A nanobody against a HigA family antitoxin

The target is a HigA family addiction module antitoxin from Lactobacillaceae, possibly a single domain of the full protein. The binding site spans several helices and their connecting loops, mixing hydrophobic side chains, exposed backbone and charged groups.

Target sequence: MLKNNIPTPKLSEILYEEFMVPLNVSIKMIARATNESTSIIQDILNDKKKITVNISTGLGKLFGVSPKYFFNIQNEIELRNTKYMSTTKTSIPKNKGMLVLIN

Starting nanobody: QVQLVESGGGLVQAGGTLKLSCAASGSISSINIMAWYRQAPGKQRELVASITIDGNIMYADSVKGRFTISKDNAENTLYLRMNSLKPEDTAVYYCKAVRVRRYSPLSYWGQGTQVTVSS

Here is the predicted structure of the unmutated complex.
Amino acid sequence: MLKNNIPTPKLSEILYEEFMVPLNVSIKMIARATNESTSIIQDILNDKKKITVNISTGLGKLFGVSPKYFFNIQNEIELRNTKYMSTTKTSIPKNKGMLVLIN
Amino acid sequence: QVQLVESGGGLVQAGGTLKLSCAASGSISSINIMAWYRQAPGKQRELVASITIDGNIMYADSVKGRFTISKDNAENTLYLRMNSLKPEDTAVYYCKAVRVRRYSPLSYWGQGTQVTVSS
């Protein structure tokens, strides 16, 4: 696994590498636990779809964690990625009432 | 640390029944999943059945309807009752305990117990 200072791991990498592989859990088992098609689970693992709260609930039942566990991880990753793209400038200090942001 | 000790394996004829036990000790109060795995010669280890801390149960398709996983929380013991055994159920059966940390599960394994089903 590459280690550099970037990595927000993807949700798909956490699900696959940290849960599915070590626990020998298949896509079919996840599809059953989440009441979703295997195609949808494959899309999640390929980063083509995000998990929903309902999918996170099924994953929580499957892995013995809270219903929100995977959804919260996804949101934390997305928040970190959004902050990387955000331009909250370390601006030259302005009068506090005049912090007019480009965005 | 978690220690897991399996027992109850042995030789049985096809159609027979066995009950496997897995005694857990150590730091067991926060285990998220307990599970049975099996590995037949020349094959990869596979999940047989699991039970979560909340009591949610899952079975591999190949054993559904024949095997029953259960847990006795007072005795800290995981069970697998195996009915209608077939030669293809022959394998070493392993107990596994999983504690989930923020991003990473931590697994503990037993030593395994041999189940041999003769035709």
């Amino acid at each position: 696994m590459l280690k550099n200072n970037i990595p927000t791991p993807k949700l798909s990498e956490i699900l696959y590498e940290e849960f599915m592989v070590p626990l020998n859990v298949s896509i079919k088992m996840i599809a059953r636990a989440t009441n979703e098609s295997t195609s949808i689970i494959q899309d999640i693992l390929n980063d083509k779809k995000k998990i929903t709260v309902n999918i996170s609930t099924g994953l929580g039942k499957l892995f013995g964690v809270s219903p929100k566990y995977f959804f919260n991880i996804q949101n934390e990753i997305e928040l970190r990625n959004t902050k990387y793209m955000s331009t909250t400038k370390t601006s030259i200090p302005k009068n506090k009432g005049m912090l007019v942001l480009i965005n | 640390q978690v220690q897991l000790v399996e027992s109850g394996g042995g030789l049985v004829q096809a159609g027979g029944t066995l009950k496997l036990s897995c005694a857990a000790s150590g730091s067991i109060s926060s285990i998220n999943i307990m599970a049975w795995y099996r590995q037949a010669p020349g094959k990869q280890r596979e999940l047989v059945a699991s039970i979560t801390i909340d009591g949610n149960i899952m079975y591999a398709d190949s054993v559904k309807g024949r095997f029953t996983i259960s847990k006795d929380n007072a005795e800290n013991t995981l069970y697998l009752r195996m009915n209608s055994l077939k030669p293809e159920d022959t394998a070493v059966y392993y107990c596994k305990a999983v504690r989930v940390r923020r991003y990473s599960p931590l697994s503990y394994w037993g030593q395994g117990t041999q189940v041999t089903v003769s035709s």

Every structure and outcome described here is a prediction, with no measurement of affinity behind it. Residues are numbered sequentially along each chain, not by an antibody scheme.

In the starting model, the nanobody's CDR1 and CDR2 loops meet the target around Lys61 to Gly64, and its framework lies against target Leu23, Asn24 and Met29. CDR3 reaches across the target's Phe19, Val65 and Tyr69 to Glu76. Each mutant is compared with the parent, the best design so far, which stays in place unless a mutant improves on it.

The first mutant changes asparagine 56 to glycine, valine 98 to alanine and tyrosine 103 to proline, and is expected to reduce affinity greatly. In the parent, Asn56 rests on target Lys61, Val98 on Leu23, and Tyr103 on Ile73 while hydrogen bonding to Glu76. The mutant cannot be placed reliably. Glycine may loosen CDR2 and proline may distort CDR3, but the effects cannot be separated.

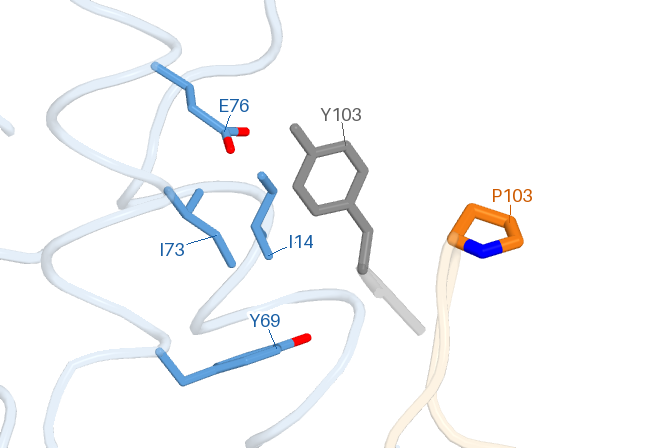
Tyrosine 103 to proline, overlaid on the parent pose near target Tyr69, Ile73 and Glu76, with the old side chain gray, the new one orange and target residues blue. These views use one predicted model apiece and draw its polar contacts as dashes; a bond that most other predictions lack is treated as absent in the text.

Changing tyrosine 59 to aspartate and proline 105 to lysine is expected to leave affinity about the same. Tyr59 in CDR2 only grazes target Arg32, and aspartate makes no lasting contact. Lys105 in CDR3 keeps proline's packing on target Glu18 and Phe19 and adds a hydrogen bond to the Glu18 backbone. Losing Tyr103's bond to target Glu76 may offset that gain.

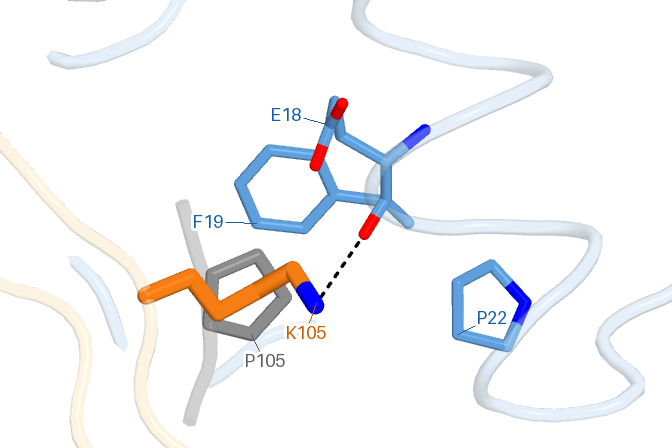
Proline 105 to lysine, beside target Glu18, Phe19 and Pro22.

Valine 98 to glutamine with serine 107 to alanine is expected to reduce affinity sharply. Both CDR3 positions lie near target Leu23, which Val98 contacts and Ser107 merely brushes. No dependable complex emerges, perhaps because a polar amide is poorly suited beside a leucine.

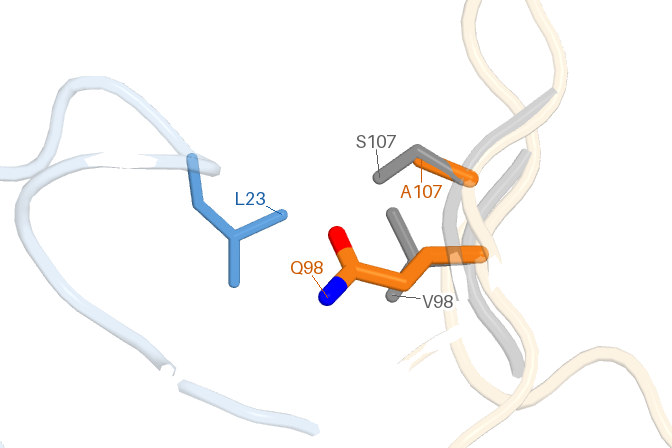
Valine 98 to glutamine and serine 107 to alanine, overlaid on the parent pose near target Leu23.

A large reduction in affinity is expected for threonine 52 to tyrosine with valine 98 to isoleucine. The parent's Thr52 in CDR2 sits against target Gly64, and Val98 against Leu23. The mutant's binding geometry is uncertain. A residue so close to the target backbone plausibly has no room for an aromatic ring.

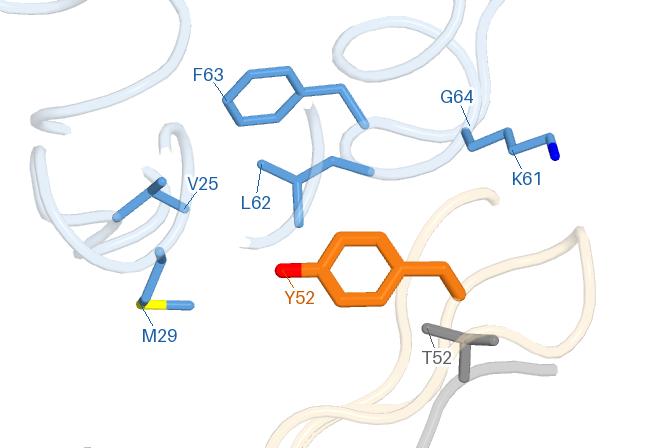
Threonine 52 to tyrosine, near target Lys61, Leu62, Phe63 and Gly64.

Threonine 52 to asparagine with aspartate 54 to phenylalanine is expected to enhance affinity. Asn52 stays against target Gly64 and adds a hydrogen bond to the Lys61 backbone. Where Asp54 has no persistent contact, Phe54 covers target Gly64 and Val65, and the nanobody's Ile53 also settles onto Gly64. Glycine leaves the backbone accessible, which probably suits both an amide and a flat ring. The pair shares the credit, and this mutant becomes the parent.

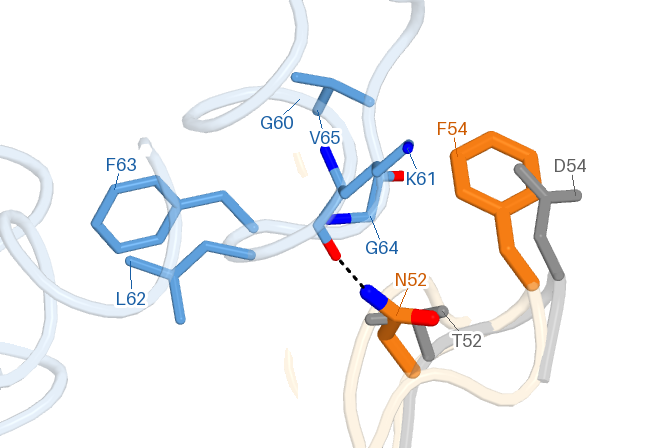
Threonine 52 to asparagine and aspartate 54 to phenylalanine, along target Gly60 to Val65.

On its own, proline 105 to isoleucine is expected to enhance affinity. Proline contacts target Glu18 and Phe19, whereas isoleucine lies on Phe19, Pro22 and Leu23, a more uniformly nonpolar surface that probably suits its branched hydrocarbon. Further along CDR3, Arg102 gains a salt bridge to target Glu76 and backbone bonds to Tyr69 rearrange. Ile105 is carried forward.

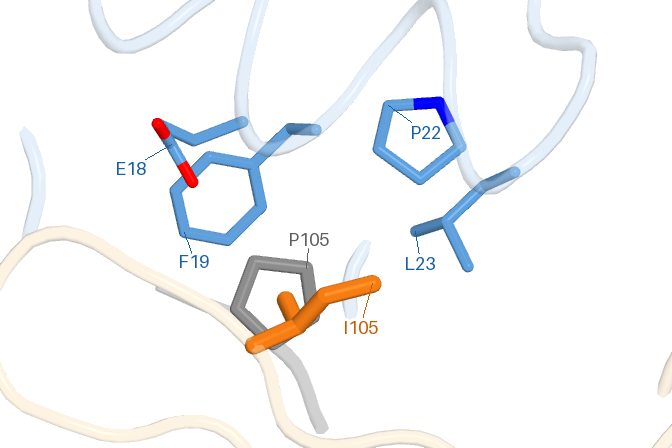
Proline 105 to isoleucine, beside target Glu18, Phe19, Pro22 and Leu23.

Little change in affinity is expected from phenylalanine 54 to valine with isoleucine 105 to threonine. Val54 touches target Lys61 instead of Gly64 and Val65. Thr105 gives up target Pro22 and Leu23, keeps Phe19 and hydrogen bonds with Glu18. The polar contacts may compensate for the lost packing, and the parent is kept.

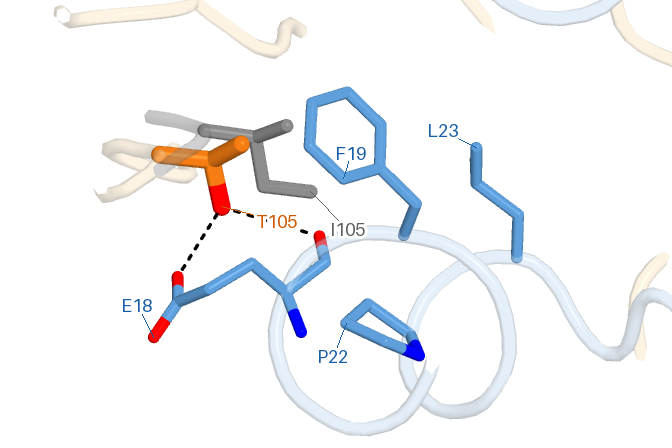
Isoleucine 105 to threonine, beside target Glu18, Phe19, Pro22 and Leu23.

The mutant with valine 100 to isoleucine and tyrosine 103 to arginine is expected to enhance affinity. Ile100 occupies the same target patch as valine, formed by Phe19, Val65 and Tyr69. Tyr103's contacts with target Ile14, Tyr69, Ile73 and Glu76 vanish, and arginine forms no stable replacement. The nanobody shifts, bringing its Ile33 and Leu47 onto target Leu23 and moving its Lys64 away from the like-charged target Arg32. The benefit may come from this reseating, since the mutated residues' own contacts do not explain it. Both mutations enter the parent.

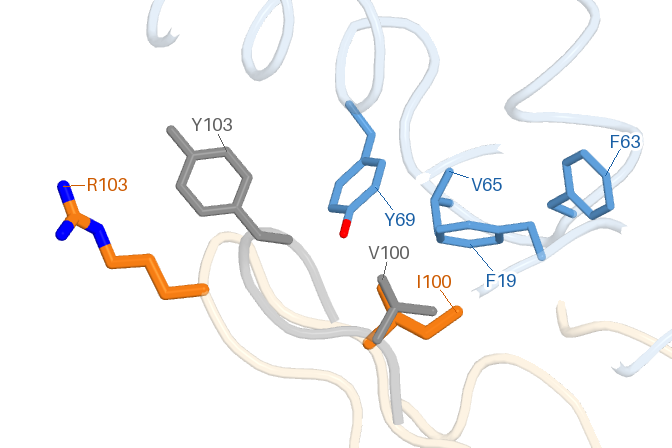
Tyrosine 103 to arginine and valine 100 to isoleucine, with the old binder overlaid on the new pose near target Phe19, Val65 and Tyr69.

Together, asparagine 32 to threonine, methionine 58 to asparagine and arginine 102 to lysine are expected to reduce affinity greatly. In the parent, Asn32 in CDR1 bonds to the target's Gly64 backbone, Met58 in CDR2 lies on Val25, Met29 and Leu62, and Arg102 pairs with Glu76. The mutant has no reliable placement. Lysine retains the charge, but an amide at 58 may be a poor match for its greasy surroundings.

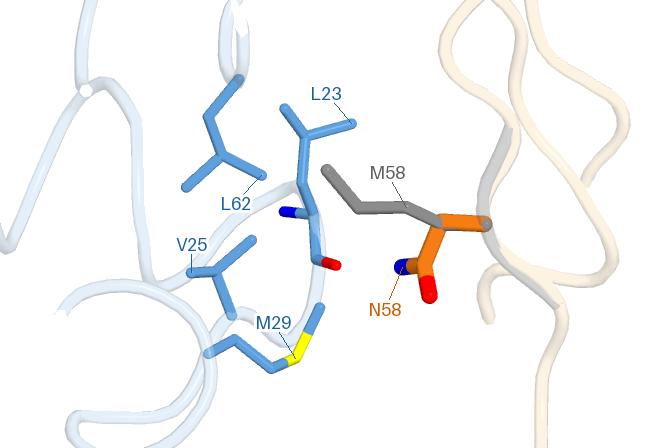
Methionine 58 to asparagine, overlaid on the parent pose near target Val25, Met29 and Leu62.

Serine 50 to valine, asparagine 52 to histidine and arginine 102 to asparagine are expected to reduce affinity steeply. The parent's Ser50 scarcely reaches target Leu23, but Asn52 now bonds to the backbone of both Lys61 and Leu62. No convincing complex is found. Histidine may be too bulky for that niche, and Asn102 cannot form a salt bridge with target Glu76.

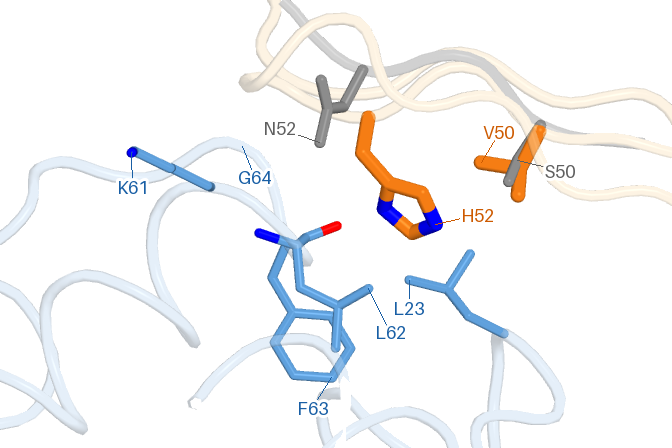
Asparagine 52 to histidine and serine 50 to valine, overlaid on the parent pose near target Leu23 and Lys61 to Gly64.

For asparagine 32 to threonine with methionine 58 to isoleucine, the expected reduction in affinity is large. The nanobody moves, and the shorter Thr32 only skims target Gly64, losing the backbone hydrogen bond. Ile58 keeps target Met29 but leaves Val25 and Leu62. Either the missing bond or isoleucine's branching near the backbone could be responsible.

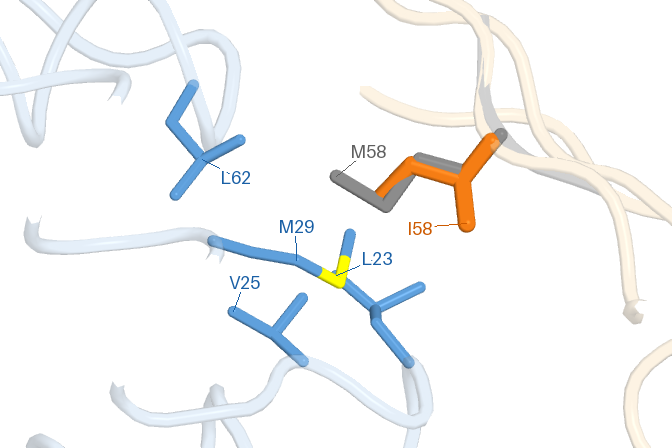
Methionine 58 to isoleucine, near target Leu23, Val25, Met29 and Leu62.

Asparagine 52 to aspartate alone is expected to reduce affinity severely. Asn52 nestles against target Phe63 and Gly64 while bonding to the Lys61 and Leu62 backbone, and the mutant yields no trustworthy pose. The two side chains are nearly identical in shape, so chemistry is the likely cause. An amide can donate hydrogen bonds to backbone carbonyls, whereas a carboxylate cannot and brings a negative charge close to them.

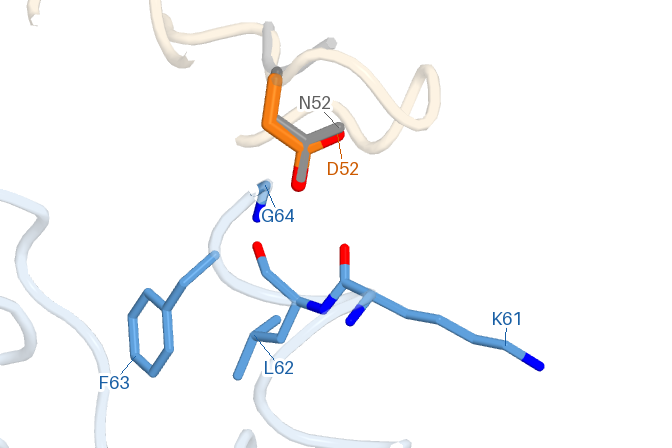
Asparagine 52 to aspartate, overlaid on the parent pose near target Lys61 to Gly64.

Combining isoleucine 100 to glycine with arginine 102 to asparagine is expected to reduce affinity greatly. These mutations remove the side chain covering target Phe19, Val65 and Tyr69 and the charge that pairs with Glu76. The complex is left poorly defined, plausibly because CDR3 loses both a hydrophobic and an ionic hold.

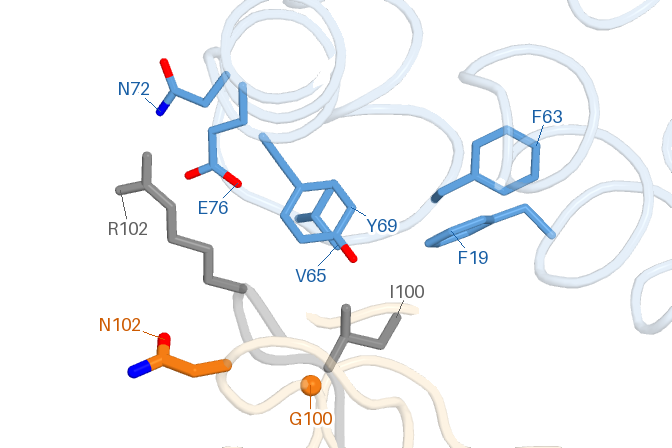
Isoleucine 100 to glycine and arginine 102 to asparagine, overlaid on the parent pose near target Phe19, Val65, Tyr69 and Glu76.

With asparagine 32 to phenylalanine and phenylalanine 54 to valine, a steep reduction in affinity is expected. The parent's Asn32 bonds to target Gly64, and Phe54 spans Lys61, Gly64 and Val65. The mutant cannot be positioned with confidence. Because Val54 is tolerated in an earlier mutant, suspicion falls on Phe32, which is bulky and lacks a hydrogen-bonding side chain.

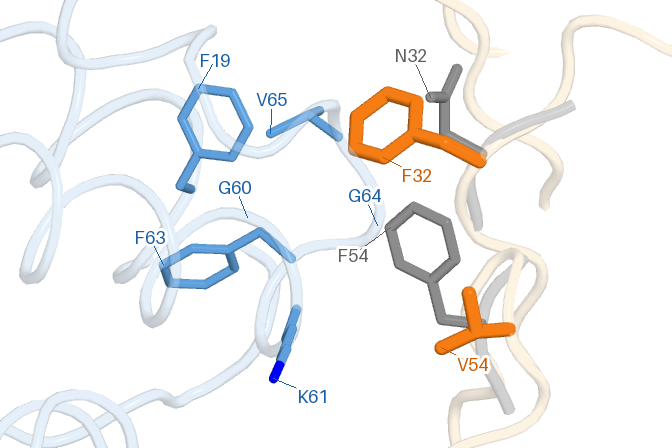
Asparagine 32 to phenylalanine and phenylalanine 54 to valine, overlaid on the parent pose near target Lys61, Gly64 and Val65.

Arginine 102 to asparagine by itself is expected to reduce affinity. The salt bridge to target Glu76 disappears, the nanobody shifts, and Asn102 bonds through its backbone to Tyr69. The charge pair therefore appears useful. The penalty is milder than in the earlier mutants containing Asn102, suggesting that their other mutations add harm, including glycine at 100.

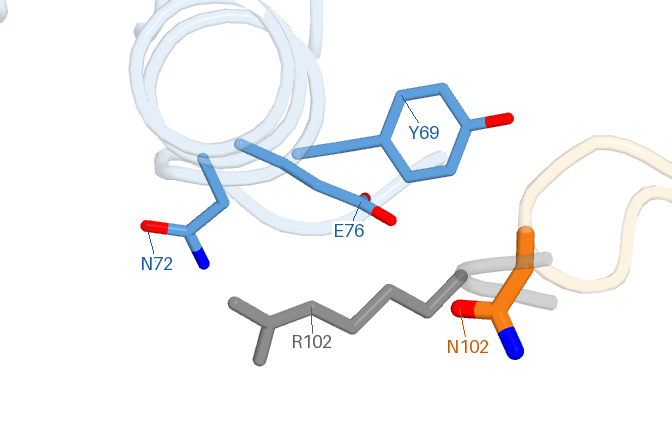
Arginine 102 to asparagine, near target Tyr69, Asn72 and Glu76.

Returning isoleucine 100 to valine is expected to leave affinity essentially unchanged. Both residues cover target Phe19, Val65 and Tyr69, so the extra carbon seems dispensable. This points to Arg103 as the likelier source of their earlier joint gain. The parent keeps Ile100.

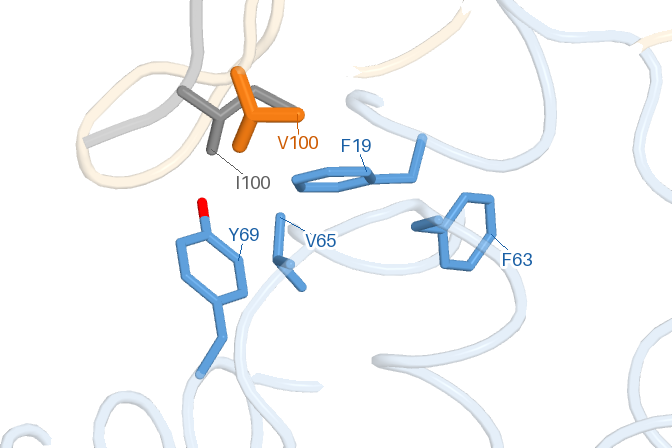
Isoleucine 100 to valine, against target Phe19, Phe63, Val65 and Tyr69.

Methionine 58 to leucine, valine 98 to isoleucine and serine 104 to methionine are together expected to enhance affinity. Leu58 makes only light contact with target Leu23, Val25, Met29 and Leu62, where methionine rests firmly on the last three. Positions 98 and 104 have no sustained target contact before or after. The contacts do not account for the gain, and all three mutations pass into the parent.

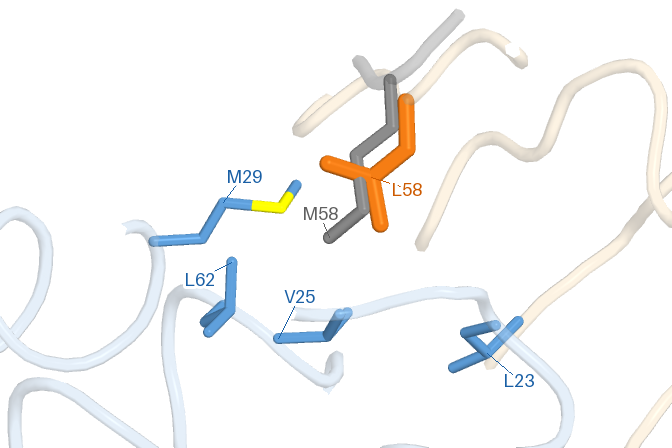
Methionine 58 to leucine, near target Leu23, Val25, Met29 and Leu62.

Isoleucine 33 to tyrosine with serine 107 to tyrosine is expected to reduce affinity greatly. Ile33 in CDR1 fits against target Leu23 and Phe63, while Ser107 is now clear of the target. The mutant gives no credible arrangement. Crowding at 33 is a plausible cause, although Tyr107 could also disturb CDR3.

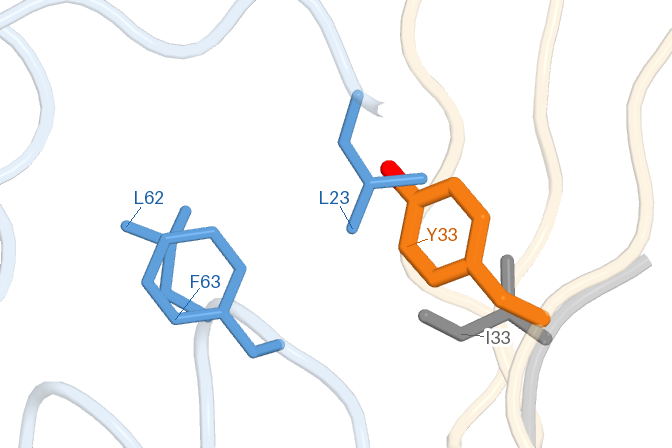
Isoleucine 33 to tyrosine, near target Leu23, Leu62 and Phe63.

The best design carries Asn52, Phe54, Leu58, Ile98, Ile100, Arg103, Met104 and Ile105. It is expected to enhance affinity greatly over the starting nanobody, and its interface is modelled with confidence. Here Arg103 takes over from Arg102 in pairing with target Glu76, although it also lies near the like-charged target Arg80.

Final nanobody: QVQLVESGGGLVQAGGTLKLSCAASGSISSINIMAWYRQAPGKQRELVASINIFGNILYADSVKGRFTISKDNAENTLYLRMNSLKPEDTAVYYCKAIRIRRRMILSYWGQGTQVTVSS

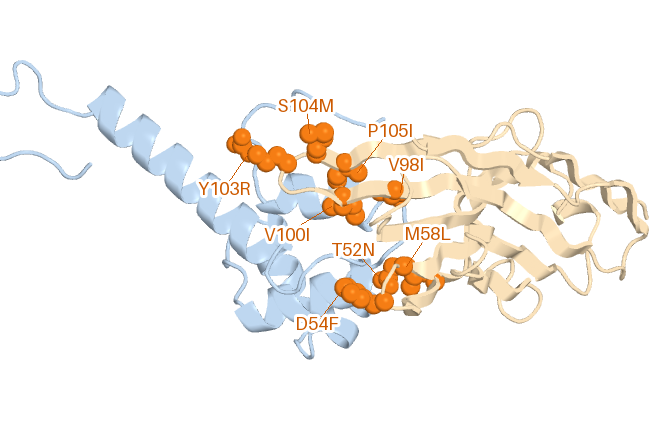
The final complex, with the target pale blue, the nanobody pale orange and side chains that differ from the start as orange spheres.

The predictions favor a binder that reads this target's exposed backbone from Lys61 to Gly64 with small neutral amides, as Asn32, Asn52 and Asn56 do, with Phe54 alongside as an accepted but replaceable cover. They favor aliphatic side chains on the nonpolar surfaces: isoleucine at 33 against target Leu23 and Phe63, valine or isoleucine at 100 against Phe19, Val65 and Tyr69, and isoleucine over proline at 105 against Phe19. Methionine or leucine suits position 58, and arginines at 102 and 103 offer a partner for target Glu76. The clearest changes to avoid are aspartate at 52 and loss of the positive charge at 102. Rings at 32, 33 or 52, threonine at 32 and glycine at 100 also appear disfavored, though that evidence comes only from combined mutations.